# Testing substitutions in a minibinder against a JAB domain-containing protein

The target was a JAB domain-containing protein from Thermaceae: MRLCVRKGAWRAMWDDARARAPEEAVGLLVGRRGCAEAAWPLANASPHPLVHYFADPGELLQALRRADAEGLEVLALYHSHPAGRPRPSERDRAEASWRVPYVILGLPEGRARAYLLPEGEEVEIRVEP

The starting design was a 65-residue minibinder: MKSVIARYRKYFKIVKEHLKKQYPGEDPKEAIKEFFNLKIKYMPPEMTEEELREIKKEILEEEDE

The site on the target centered on a hydrophobic patch formed by Phe54, the helical residues Pro57, Leu60, Leu61 and Leu64, and Trp98 in a neighboring loop. Around it lay charged side chains, including Arg65, Asp68 and Glu95, and accessible backbone from Ala96 to Arg99. The binder covered this surface with two helices and the loop after the second.

Every structure and outcome here came from a structure prediction model, and binding was never measured. Each mutant was built on and compared with the current lead, initially the starting design.

## 1. Lys39Ile

Lys39, in the binder's second helix, hydrogen-bonded to the backbone of target Ser97 and lay against Trp98. With isoleucine there, predicted affinity was essentially unchanged, and the substitution was not kept.

Ile39 lost the hydrogen bond but touched target Leu64 as well as Trp98. The added hydrophobic contact may have offset the loss.

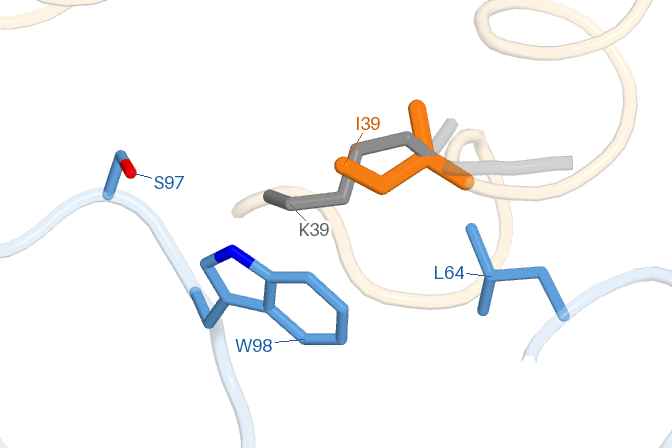
Lys39Ile is shown with the old side chain in gray, the new one in orange, and target Leu64, Ser97 and Trp98 in blue. Throughout, dashed lines are the polar contacts of just the one model drawn; the description keeps to bonds found in a majority of the models.

## 2. His18Trp + Tyr23Met

His18, in the binder's first helix, rested on target Phe54 and Pro57, while binder Tyr23, in the following loop, only grazed target Leu61. The pair was predicted neither to stabilize nor to destabilize the complex, so the current lead stayed.

Trp18 contacted target Ala45, Asp56 and Pro57, and Met23 settled against target Leu61. Binder Glu26 gained a salt bridge to target Arg65, but binder Gln22 lost its hydrogen bonds and binder Arg7 lost contact with target Glu95. Gains and losses plausibly canceled.

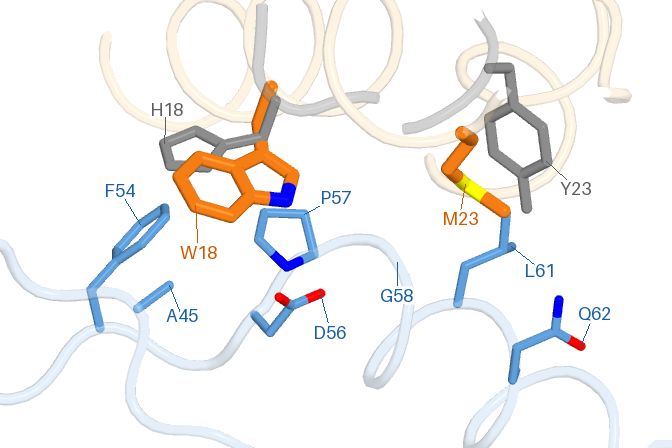
His18Trp + Tyr23Met is shown among target residues including Ala45, Phe54, Asp56, Pro57 and Leu61.

## 3. Gln22Ala + Phe35Trp

Binder Gln22, ending the first helix, hydrogen-bonded to target Asp56 and the Gly58 backbone. Binder Phe35, in the second helix, covered target Pro57, Leu60 and Leu61. Predicted affinity was much lower for this mutant, which was dropped.

Ala22 made no lasting contact, and Trp35 touched target Leu60 and Leu61 but not Pro57. Lost hydrogen bonds or an oversized ring could have been responsible, and this mutant alone could not distinguish them.

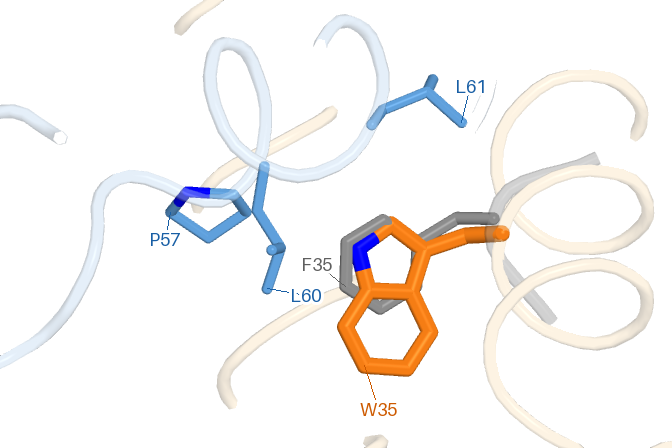
Phe35Trp is shown beside target Pro57, Leu60 and Leu61.

## 4. Gln22Val

Valine replaced binder Gln22, the hydrogen-bonding partner of target Asp56 and Gly58. Predicted affinity held about level, and the current lead was retained.

Val22 had no persistent contact with the target, suggesting that these hydrogen bonds contributed little. Exposed polar groups often bond about as well with water as with each other.

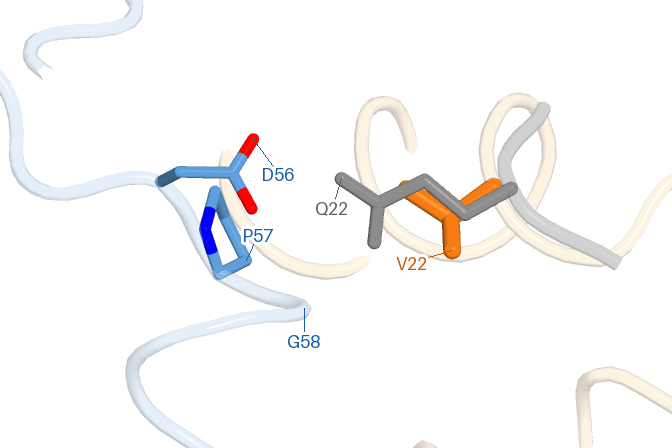
Gln22Val is shown near target Asp56, Pro57 and Gly58.

## 5. Lys39Gln

Binder Lys39, which engaged the target's Ser97 backbone and Trp98, became glutamine. This substitution was predicted to destabilize the complex and was discarded.

Gln39 still touched target Trp98 but lost the hydrogen bond, without reaching target Leu64 as isoleucine had. The position seemed to need one interaction or the other. A new salt bridge between binder Glu26 and target Arg65 apparently did not compensate.

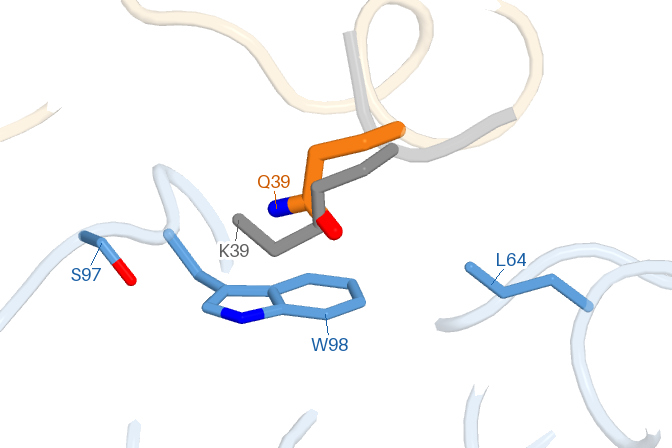
Lys39Gln is shown with target Leu64, Ser97 and Trp98.

## 6. Phe35Trp

Binder Phe35, seated on target Pro57, Leu60 and Leu61, was changed to tryptophan on its own. The result was a much lower predicted affinity, so phenylalanine stayed.

Trp35 again kept both target leucines and lost Pro57. Its larger ring probably fitted the patch poorly, and this substitution was sufficient to account for the decline in mutant 3.

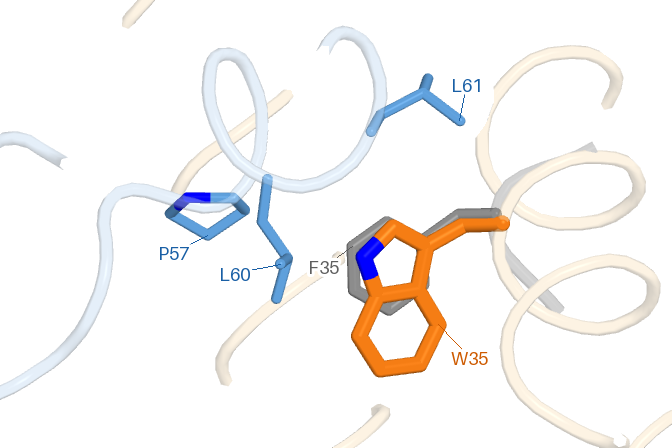
Phe35Trp is shown against target Pro57, Leu60 and Leu61.

## 7. Leu19Lys

Leu19, in the binder's first helix, made a hydrophobic contact with target Pro57. Lysine there was predicted to destabilize the complex severely and was rejected.

The binder could no longer be placed reliably, so no new contacts could be read. A likely cause was the cost of pulling a charged group out of water and onto a nonpolar surface.

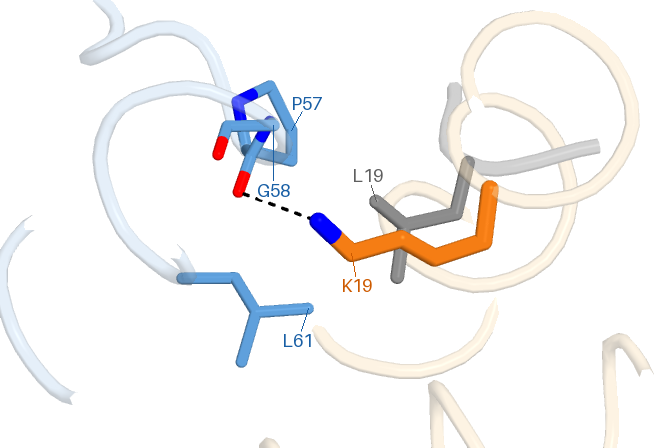
Leu19Lys is shown near target Pro57, Gly58 and Leu61.

## 8. Tyr11Arg + Glu34Pro

Binder Tyr11, in the first helix, leaned on target Phe54. Binder Glu34, in the second, touched target Leu61 and formed a salt bridge with Arg65. Predicted affinity was far lower with both replaced, and neither substitution was kept.

The modelled binding arrangement was too uncertain to interpret. Arginine may have spoiled aromatic packing, while proline removed a charge and may have distorted the helix, but their effects were not separated.

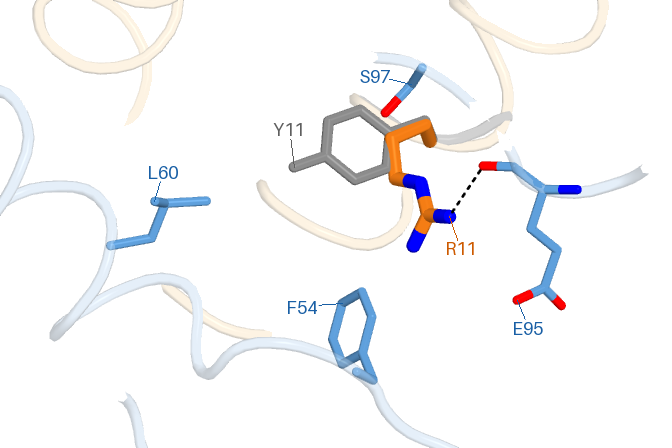
Tyr11Arg is shown with target Phe54, Leu60, Glu95 and Ser97.

## 9. Phe35Leu

Leucine took the place of binder Phe35 over target Pro57, Leu60 and Leu61. The mutant roughly matched the current lead in predicted affinity and did not replace it.

Leu35 retained target Leu60 and Leu61, while contacts shifted at binder Arg7, Gln22 and Lys39. Because leucine also lost target Pro57, the tryptophan penalty more likely reflected bulk than that missing contact.

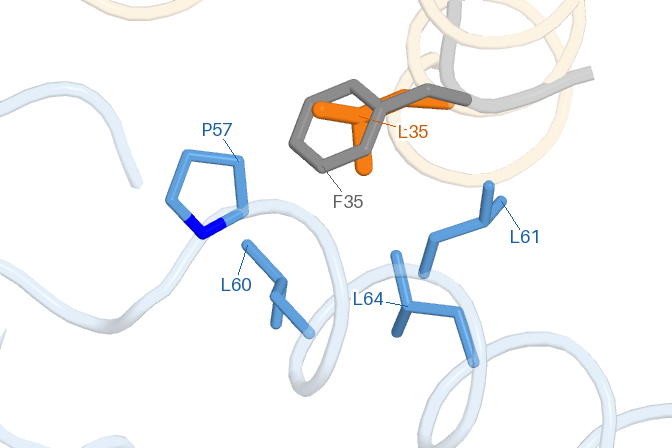
Phe35Leu is shown beside target Pro57, Leu60, Leu61 and Leu64.

## 10. Leu38Met

Leu38, in the binder's second helix, nestled against target Leu64, Arg65 and Asp68. Methionine made no appreciable difference to predicted affinity and was not adopted.

Met38 kept target Leu64 and Arg65 but not Asp68. A flexible hydrophobic side chain of similar size apparently served about as well.

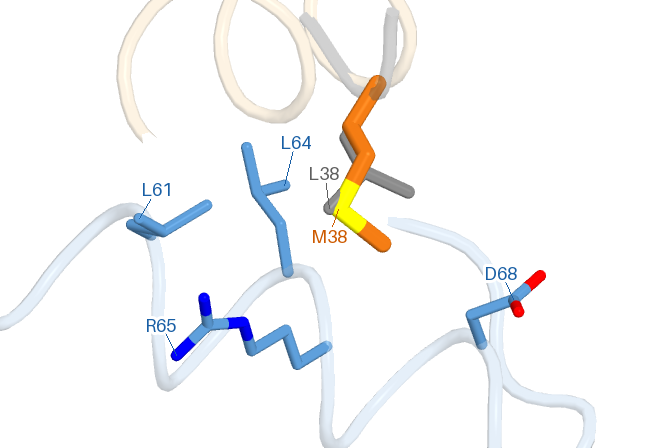
Leu38Met is shown with target Leu61, Leu64, Arg65 and Asp68.

## 11. Ile14Lys + Asn37Asp

Binder Ile14, in the first helix, touched target Phe54, whereas binder Asn37, in the second, had no consistent target partner. Together the substitutions were predicted to stabilize the complex, and this mutant became the current lead.

Lys14 still lay against target Phe54, and Asp37 remained out of steady contact. Lysine can pack through its hydrocarbon stem while presenting a charge at its tip, so electrostatics may have helped. Neither substitution was tested alone.

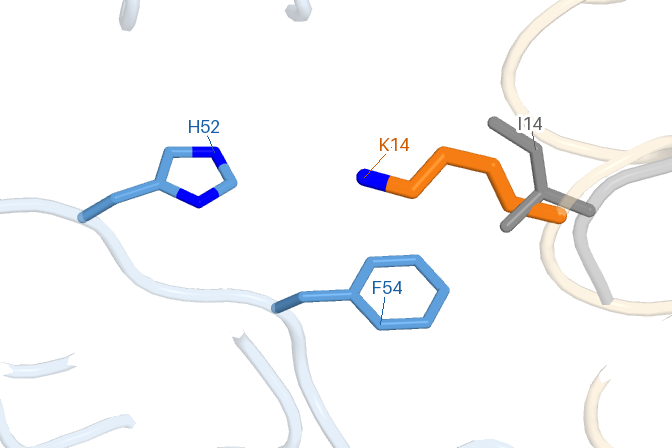
Ile14Lys is shown next to target His52 and Phe54.

## 12. Ile32Val

Ile32, in the binder's second helix, made no sustained contact with the target. Shortening it to valine left predicted affinity about where it was, and isoleucine was retained.

Val32 likewise stayed off the interface, where one carbon fewer presumably mattered little.

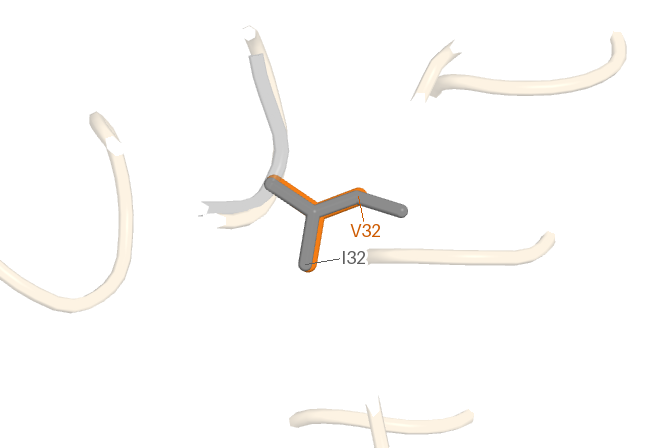
Ile32Val is shown with no target residue close enough to draw.

## 13. Tyr8Gln

Tyr8, in the binder's first helix, lay against target Ser97 and hydrogen-bonded to its backbone. Predicted affinity was higher with glutamine, which was carried into the current lead.

Gln8 preserved both interactions. Elsewhere, binder Pro45 regained contact with target Arg99, and binder Lys41 lost its salt bridge to target Asp68. A slimmer side chain may have suited the target loop better, although the contacts did not clearly explain the gain.

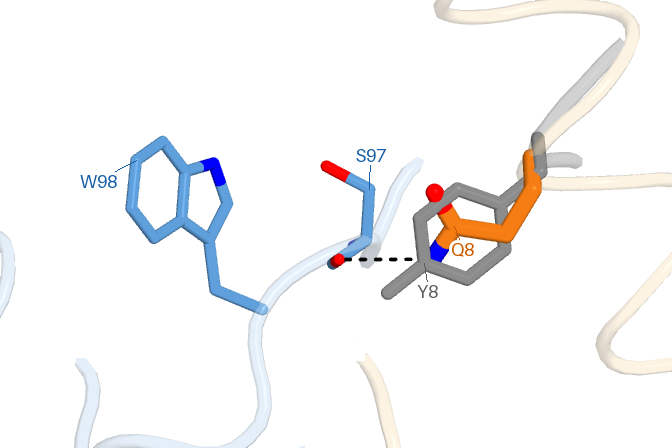
Tyr8Gln is shown beside target Ser97 and Trp98.

## 14. Pro28Gly

Pro28 sat early in the binder's second helix, with no regular target contact. Glycine there was predicted to stabilize the complex, making this mutant the current lead.

Gly28 had no steady target partner either, yet binder Arg7 now touched target Ala94, binder Tyr11 reached target Trp98, and binder Tyr23 hydrogen-bonded to target Gln62. Binder Phe35 lost target Pro57. Greater backbone freedom may have let the helices settle differently on the site.

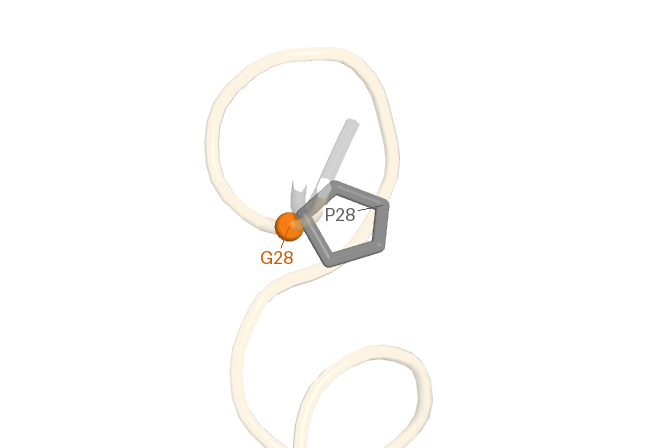
Pro28Gly is shown without target residues, as none lay near enough.

## 15. Gln8Tyr + Lys39Tyr

Binder Gln8 and Lys39 both hydrogen-bonded to the backbone of target Ser97, and they rested on target Ser97 and Trp98, respectively. Two tyrosines gave a much lower predicted affinity, and the current lead stood.

Tyr8 kept its packing but lost the hydrogen bond, while Tyr39 preserved lysine's contacts. Despite some gains elsewhere, binder Tyr42 lost its contact with target Trp98 and its bond to the Val74 backbone, and binder Tyr23 lost its bond to target Gln62. Two large rings may have crowded the loop. Since Gln8Tyr undid an earlier gain, Lys39Tyr could not be assigned the whole penalty.

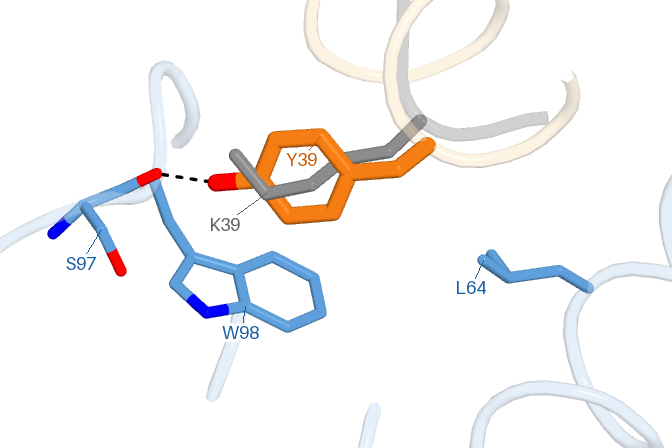
Lys39Tyr is shown with target Leu64, Ser97 and Trp98.

## 16. Pro44Gln

Pro44, in the loop after the binder's second helix, only brushed target Ser97 and Arg99. Glutamine was predicted to destabilize the complex and was not kept.

Gln44 pressed against target Ser97 and hydrogen-bonded to the Leu117 backbone. Binder Tyr42 picked up target Leu64, while binder Tyr11 lost target Trp98. Proline's rigidity may have been worth more than the added contacts.

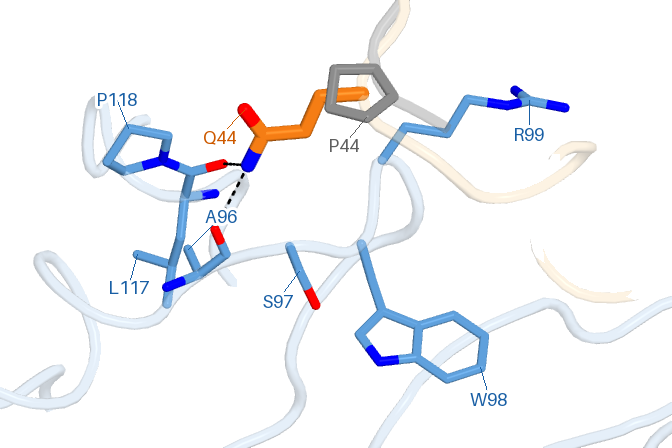
Pro44Gln is shown among target residues including Ser97, Trp98, Arg99 and Leu117.

## The final design

The best design was mutant 14, carrying Tyr8Gln + Ile14Lys + Pro28Gly + Asn37Asp: MKSVIARQRKYFKKVKEHLKKQYPGEDGKEAIKEFFDLKIKYMPPEMTEEELREIKKEILEEEDE

Its predicted affinity was much higher than the starting design's, and its interface was modelled with confidence. In this model, binder Lys14 also formed a salt bridge with target Glu95, and binder Tyr11 hydrogen-bonded to target Trp98.

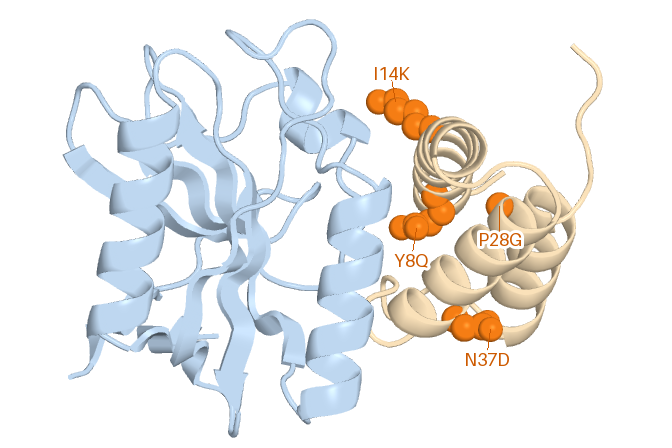
The final complex is shown with the target in pale blue, the binder in pale orange, and side chains that differ from the start as orange spheres.

## What this target wants from a binder

The predictions favored a hydrophobic center, with binder Val15 and Leu19 on target Pro57, and binder Phe35 and Leu38 on the target's helical leucines. Leucine was tolerated at 35 and methionine at 38. The binder's aromatic Tyr11 and Tyr42 extended this surface to target Phe54, Val74 and Trp98.

Around that center, the predictions favored glutamine over tyrosine at binder position 8, and either a hydrogen-bonding lysine or a hydrophobic isoleucine at 39. They also favored Lys14 together with Asp37, glycine at 28 and proline at 44, while the hydrogen bonds from position 22 appeared dispensable.

The predictions argued against lysine at binder position 19, tryptophan at 35 and glutamine at 39 or 44, as well as paired tyrosines at 8 and 39 and Tyr11Arg + Glu34Pro. Overall, they favored keeping the center nonpolar and moderately sized while adjusting the polar edge and the binder's backbone.